# Antibody variants against an actinomycete single-stranded DNA-binding protein

The starting design is an antibody Fv that sits against the strands and short loops of a single-stranded DNA-binding protein from Actinomycetes, mostly through its heavy chain.

Target: MTDSTITVRGWLGADVQLRAAAGVPVASFRLACTPRRFNRRTETWSDGLTQWYTVSAWRGLADNCAASLRRGDPVVVHGRLEARTYVNANGVEVLSLEIDALHVGHDLSRGTTVFTRAPRSEPDTAASEAATPEAAA

Starting design: VH: QVQLQESGPGLVKPSQTLSLTCSFSGFSINSIGVVVGWIRQPSGKGLEWLAYIFFDDFKFLNPSLKSRLTISKDTSKNQVSLKITSVTAADTAVYFCAREYQGPLDYWGQGTLVTVSS VL: DIQMTQSTSSLSASVGDRVTITCRASQRIYNFLAWYQQKPGKAVKLLIYYASLLQSGVPSRFSGSGSGTDYTLTISSLQQEDFATYFCQQTLTPPLTFGQGTKLEIK

Co-folded model of the target and the binder:
């Protein structure tokens, strides 16, 4: 495991994508974070570059994210950060900032929400049908 | 570049504990989304899934065997280990480790034969 | 537990033939199905995942199809290196069960 952890605030760039991997649910979403920078010379604040994160949430957190979050929602994410490179369709190496989420919540500094308590775990008959995931692609 | 290799004792006596190690290269078990699993194949028979261990140390064990199975990882050594306690002749098989990442078991080891015999 | 059934244990075919191997799940698996190729002395190779997606590096003569409980692997023009045993696996929920295998033999 890496020791890198991060807490970021941002907005969902699109709806949560729910899929299955290794027989468990996983949700992913893109998170836009635009940090503020203070310039000591001018004593003013300005926006830094927008940073995009790909957030993954697993098992029960995945289901809760898929049920709770929509494009444009303001959230706080706390989890493990990993920087990864991949080769895109044009053959170009691209940096991806990925978070394995431990905690995700709506950012209440930017709005309100209605909380629904998660159901307790049940026998293996009913609960598994409610979360039939789409294929990961 | 991704490679996995199993190592094990070859021969184990009944009632003993079978210990297997999967050594791999070309990826880290701690990378987000990575899963390593163990599968076995008795001679002339089909494949049986035994266990997964996830990048975040979450584990799934085959329910029919789970009281006898222990799976663990050692990130610094790039290894995953499986133990099966109280072995019998029914545990004689070729044992494979394999990785799942963005698809089911996309890379497998060559397998290692374990024979349970007195 | 979800049982995976490959009703044909072996097939004989000639180079150039079109071959279809079938797999049936005991319940709906929503395309969470993979196909593997096993040859003696070689590592098992993933061919198809999510019922129809071709794994990188796998020849285009391999294809997968199906839905619900019934799935197929097709080899459009059989090559000498394709004589092997083929397994399906459901990947929806643990235990992640395999079919019994179909051995493809030279005629």
């Amino acid at each position: 495991m890496t020791d890198s952890t991060i807490t970021v605030r941002g907005w969902l760039g699109a709806d949560v994508q729910l899929r299955a991997a290794a027989g468990v649910p996983v949700a992913s979403f893109r998170l836009a974070c635009t940090p503020r920078r203070f310039n000591r010379r001018t004593e003013t604040w300005s926006d830094g570059l927008t940073q995009w994160y790909t957030v993954s949430a697993w098992r029960g957190l995945a289901d809760n994210c898929a049920a709770s979050l929509r494009r444009g929602d303001p959230v706080v994410v706390h989890g493990r950060l990993e920087a990864r490179t991949y080769v895109n369709a044009n053959g170009v190496e691209v940096l991806s900032l990925e978070i394995d989420a431990l905690h995700v919540g709506h950012d209440l500094s930017r709005g309100t929400t209605v909380f629904t308590r998660a159901p307790r775990s049940e026998p293996d008959t009913a609960a598994s049908e409610a979360a039939t995931p789409e294929a990961a692609a | 570049q991704v490679q996995l290799q199993e190592s094990g004792p070859g021969l184990v006596k009944p009632s003993q504990t079978l210990s297997l190690t999967c050594s791999f290269s070309g990826f880290s078990i701690n990378s987000i989304g990575v899963v390593v699993g163990w599968i076995r194949q008795p001679s002339g028979k089909g494949l049986e899934w035994l266990a997964y261990i996830f990048f975040d140390d979450f584990k799934f064990l085959n329910p029919s065997l789970k009281s006898r199975l222990t799976i663990s990882k050692d990130t610094s050594k790039n290894q995953v280990s499986l133990k099966i306690t109280s072995v019998t002749a029914a545990d004689t098989a070729v044992y494979f480790c394999a990785r799942e990442y963005q698809g089911p078991l996309d890379y497998w080891g060559q397998g290692t034969l374990v024979t349970v015999s007195s | 537990d979800i049982q995976m059934t490959q009703s044909t244990s072996s097939l004989s075919a000639s180079v150039g033939d079109r071959v279809t191997i079938t797999c049936r799940a005991s319940q709906r698996i929503y395309n969470f199905l993979a196909w593997y190729q096993q040859k003696p002395g070689k590592a098992v190779k993933l061919l198809i995942y999510y019922a129809s997606l071709l794994q990188s590096g796998v020849p285009s003569r391999f294809s997968g199809s199906g839905s619900g409980t019934d799935y197929t692997l097709t080899i459009s023009s059989l090559q000498q290196e394709d004589f092997a045993t083929y397994f399906c696996q459901q990947t929806l929920t643990p235990p992640l069960t395999f079919g019994q295998g179909t051995k493809l033999e030279i005629k």

Antibody residues carry H: or L: for the heavy or light chain, and target residues have no prefix. Numbering runs sequentially along each chain.

CDR-H1 lies along the strands bearing R80, E82 and E98, while CDR-H2 covers A22, V24, W58 and R59. CDR-H3 meets A22 and R84, and the light chain reaches A20, G23 and the target's C-terminal tail. All structures and outcomes here are computed, and none has been confirmed by experiment. Each round makes a substitution in the parent, the best design so far.

1. What does H:F55W do in CDR-H2? Predicted affinity decreases sharply. The parent's phenylalanine rests against W58 and D100, but the tryptophan variant cannot be placed reliably on the target. The larger indole may not fit that space, and H:F55 stays.

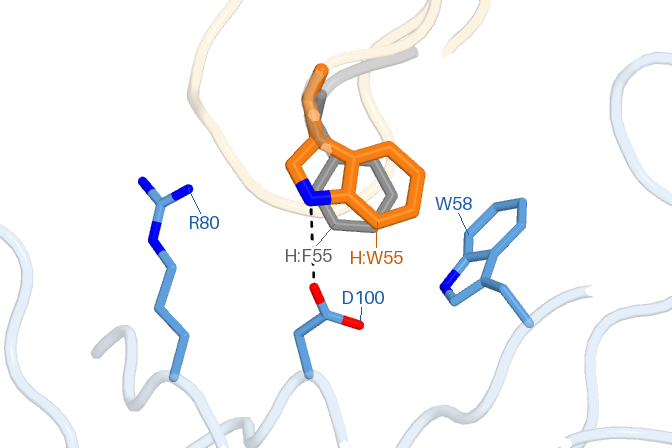
H:F55W near W58, R80 and D100, with the old side chain gray, the new one orange and target residues blue. Dashes in these pictures mark polar contacts in a single prediction; only those that persist from model to model count as bonds in the text.

2. How does the neighboring substitution H:D56M fare? It brings a large decrease in predicted affinity. Aspartate forms a salt bridge with R59, although it also lies near the like-charged D100. Methionine removes the charge and leaves the binding geometry uncertain, suggesting that the attraction matters more than the repulsion. The parent is kept.

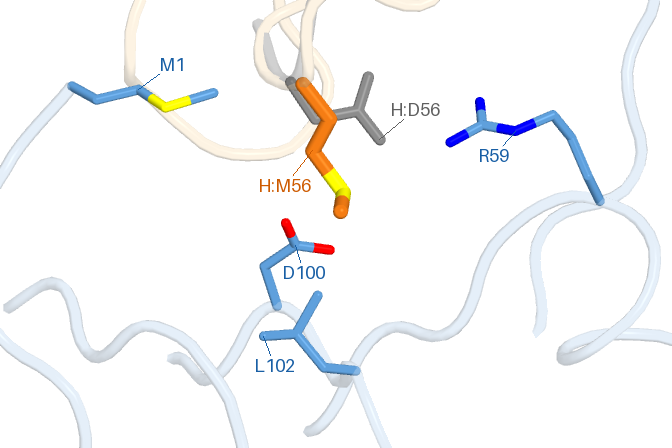
H:D56M, laid onto the parent's pose, with R59, D100 and L102.

3. What happens with H:I32W in CDR-H1? Predicted affinity decreases steeply. Isoleucine nestles against E82, E98, I99 and D100, while its backbone hydrogen-bonds to E82 and R84. No dependable complex emerges with tryptophan, whose bulk may push that backbone away from its partners. Isoleucine remains.

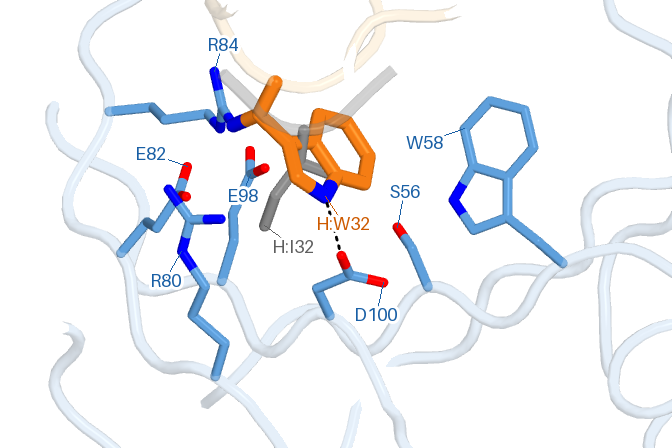
H:I32W among W58, R80, E82, R84, E98 and D100.

4. And H:V35Y, further along CDR-H1? The decrease in predicted affinity is large, so valine stays. It contacts A22, a loop residue also surrounded by H:Y52, H:F54 and H:E100. The variant's placement is unresolved, plausibly because tyrosine crowds this enclosure.

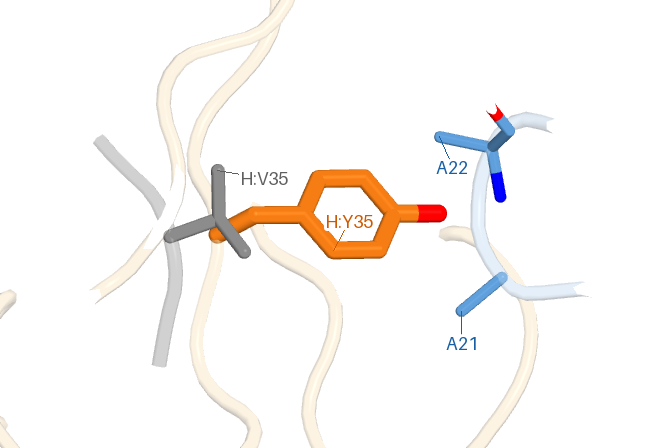
H:V35Y beside A21 and A22.

5. Back in CDR-H2, what comes of H:F55Y? Predicted affinity decreases greatly, and the parent stands. Only a hydroxyl is added to the ring that meets W58 and D100, yet the modelled complex becomes unreliable. Together with round 1, this suggests little tolerance here for extra size or polarity.

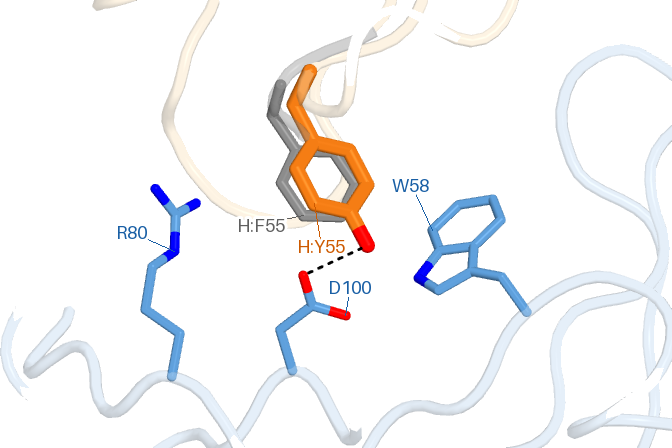
H:F55Y with W58, R80 and D100.

6. What does the same exchange do in CDR-L1, as L:F32Y? Predicted affinity increases greatly. Phenylalanine lies against A20 and the tail residues P133 and A135. Tyrosine lies against R19 and A20 and hydrogen-bonds to the A20 backbone. A directional bond to a strand probably anchors the ring better than contact with the tail does. This variant becomes the parent.

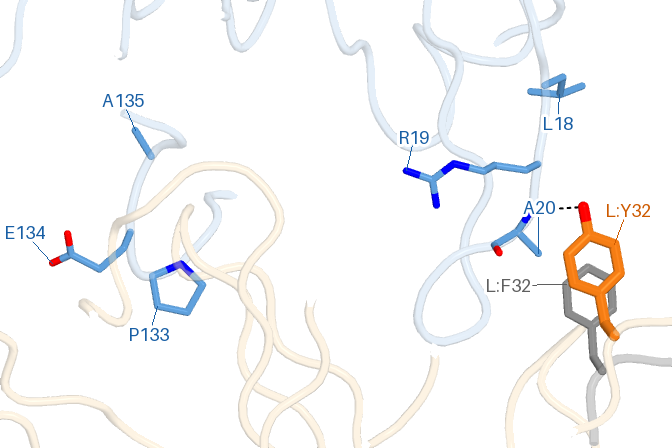
L:F32Y with R19, A20, P133 and A135.

7. How does the new parent respond to H:I32Y in CDR-H1? Its predicted affinity decreases sharply, and the substitution is dropped. Isoleucine's fit against E82 and E98 through D100 gives way to an uncertain arrangement. With both tyrosine and tryptophan disfavored, the site appears to suit a compact aliphatic side chain.

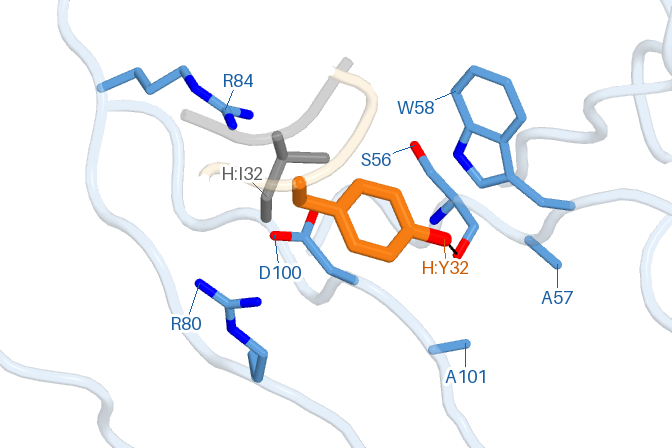
H:I32Y among S56, W58, R80, R84 and D100.

8. What follows from H:F58E in CDR-H2? Predicted affinity decreases, so phenylalanine is retained. Both side chains lie against R59, but glutamate forms no salt bridge despite its opposite charge. H:D56 also loses its proximity to the like-charged D100, evidently without compensating. A flat ring may simply offer this arginine a better surface.

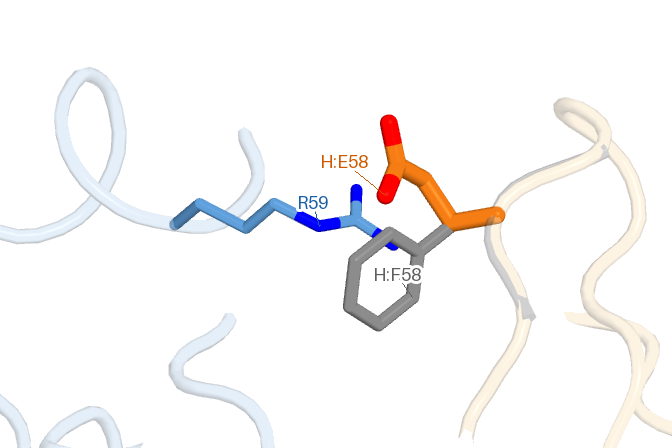
H:F58E beside R59, with the parent laid onto the new pose.

9. Where does L:T93V, in CDR-L3, leave the design? Predicted affinity is about the same. Threonine only grazes G23, and the similarly shaped valine brushes G23 and A126. The hydroxyl seems to matter little at this edge of the interface, and the parent keeps threonine.

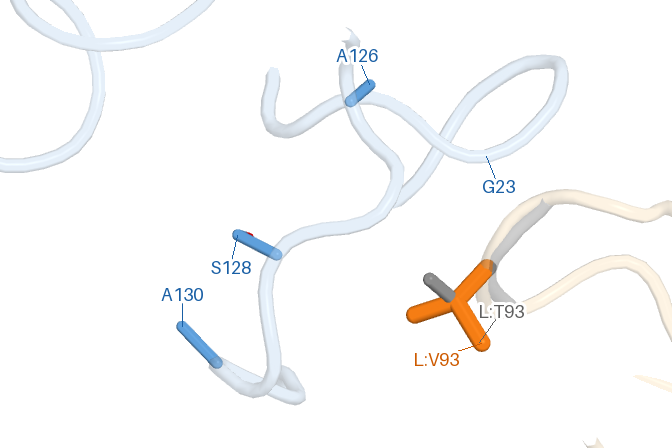
L:T93V near G23 and A126, with the parent laid onto the new pose.

10. What about H:F60Q in CDR-H2? Predicted affinity increases, and the substitution is carried forward. Although this phenylalanine meets V24 in the starting design, it has no consistent target contact in the current parent. Glutamine lightly skims A22, G23 and V24. Such faint contacts do not explain the gain, though a polar side chain may suit a partly exposed position.

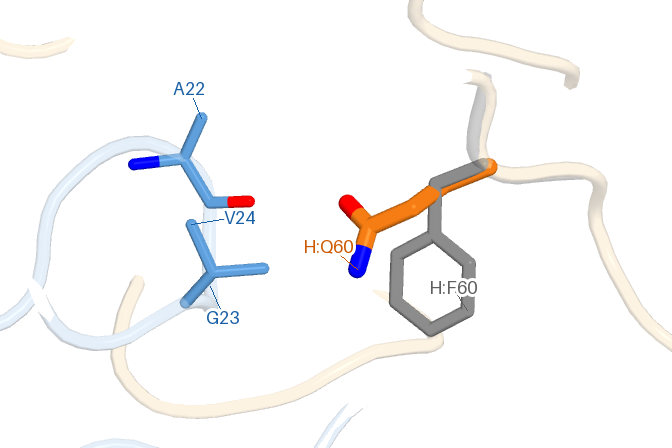
H:F60Q near A22, G23 and V24, with the parent laid onto the new pose.

11. What is the effect of H:E100D in CDR-H3? There is little change in predicted affinity. Glutamate touches A22 and hydrogen-bonds to its backbone, whereas the shorter aspartate keeps the contact without the bond. That bond therefore seems dispensable, although glutamate stays in the parent.

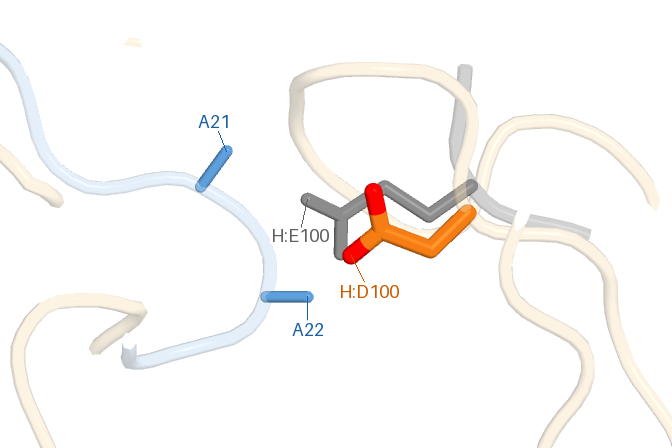
H:E100D beside A21 and A22.

12. In the same loop, how does H:Q102W turn out? It increases predicted affinity. Glutamine has no lasting contact with the target, but tryptophan settles against S56 and W58, and its backbone hydrogen-bonds to R19. The broad indole probably covers strand surface that glutamine leaves unused. This variant is the new parent.

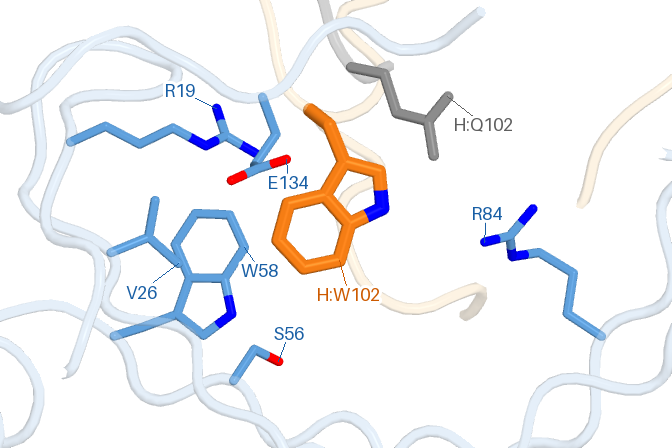
H:Q102W with R19, V26, S56 and W58.

13. Returning to CDR-L1, what does L:Y32R bring? Predicted affinity decreases. Arginine makes only glancing contact with R19 and A20, giving up tyrosine's close fit and its hydrogen bond to the A20 backbone. H:W102 gains contact with R19, but apparently too little to offset the loss. Tyrosine is kept.

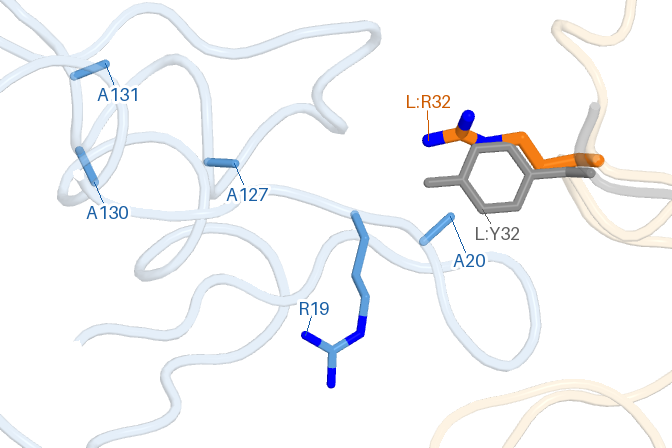
L:Y32R with R19, A20, A127, A130 and A131.

14. How does H:G33P play out in CDR-H1? A large decrease in predicted affinity follows, and glycine stays. It scarcely reaches W58, so lost contact hardly explains why the proline variant finds no reliable placement. Proline restricts the backbone and may distort the loop that positions H:I32.

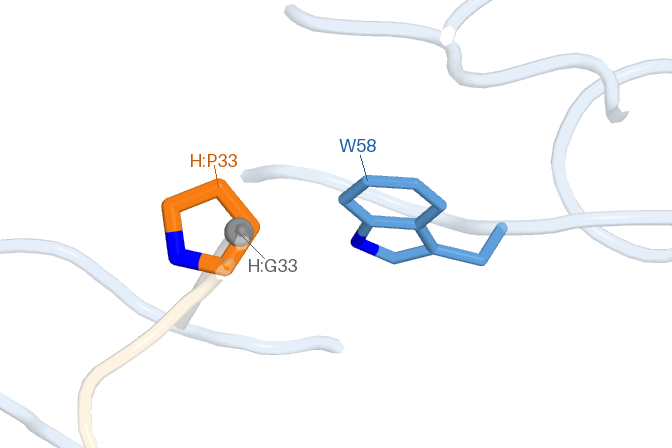
H:G33P, laid onto the parent's pose, beside W58.

15. What results from H:F58W in CDR-H2? Predicted affinity holds roughly steady. Tryptophan preserves phenylalanine's contact with R59 and extends to V24. The added surface brings no evident benefit, so the parent is unchanged.

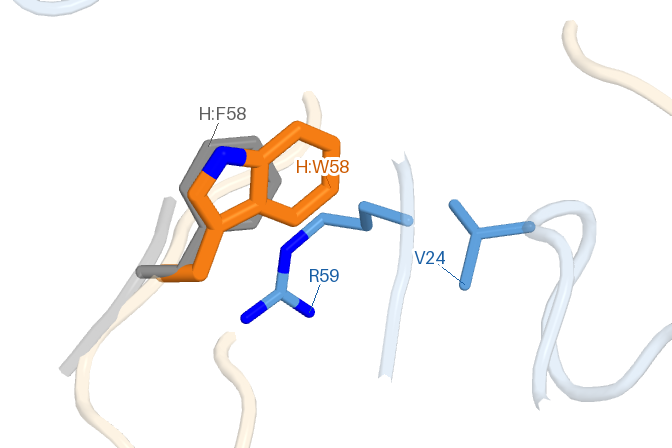
H:F58W with V24 and R59.

16. And H:F58Y at that position? Predicted affinity is essentially unchanged, and phenylalanine remains. Tyrosine leans on R59 as the parent's ring does. Since all three aromatics perform alike and glutamate does worse, the ring itself seems to be the useful feature.

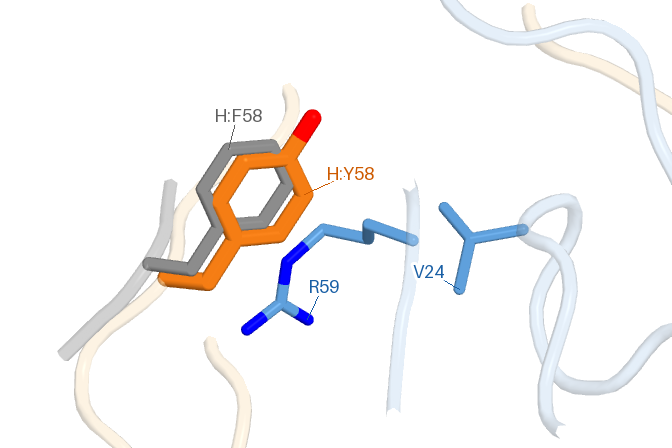
H:F58Y with V24 and R59.

The best design overall comes from round 12 and carries L:F32Y, H:F60Q and H:Q102W. Its predicted affinity is far above that of the starting design, and its interface is modelled with confidence.

Final design: VH: QVQLQESGPGLVKPSQTLSLTCSFSGFSINSIGVVVGWIRQPSGKGLEWLAYIFFDDFKQLNPSLKSRLTISKDTSKNQVSLKITSVTAADTAVYFCAREYWGPLDYWGQGTLVTVSS VL: DIQMTQSTSSLSASVGDRVTITCRASQRIYNYLAWYQQKPGKAVKLLIYYASLLQSGVPSRFSGSGSGTDYTLTISSLQQEDFATYFCQQTLTPPLTFGQGTKLEIK

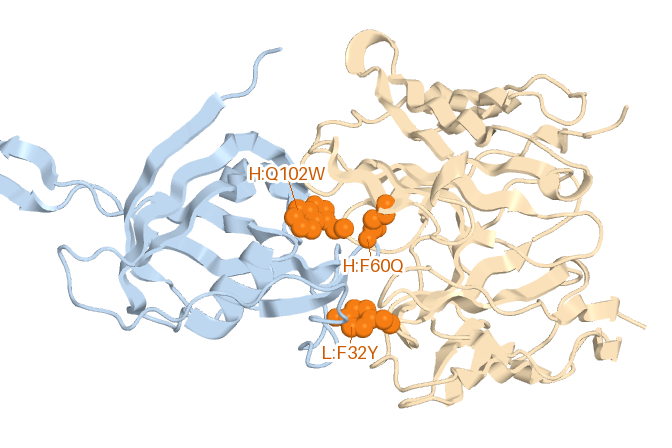
The whole final complex, with the target pale blue, the binder pale orange and side chains that differ from the start as orange spheres.

What, then, does this target want from a binder? The predictions favor a closely fitted heavy-chain core: compact, branched H:I32 against E82, E98 and D100, small H:V35 beside A22, and phenylalanine at H:F55 against W58 and D100. At R59 they favor an acid at H:D56 together with an aromatic ring at H:F58. H:N30, H:S31, H:Y52 and H:F54 also make contacts, but their preferences are untested.

Around that core, the predictions favor tyrosine at L:Y32 to bond with the A20 backbone, tryptophan at H:W102 to cover S56 and W58, and glutamine over phenylalanine at H:Q60. Conservative changes at H:E100 and L:T93 make little difference. The predictions argue against bulkier rings at H:I32, H:V35 or H:F55, proline in place of H:G33, removing the charge of H:D56, and trading the ring of H:F58 or L:Y32 for the charged side chains tried here.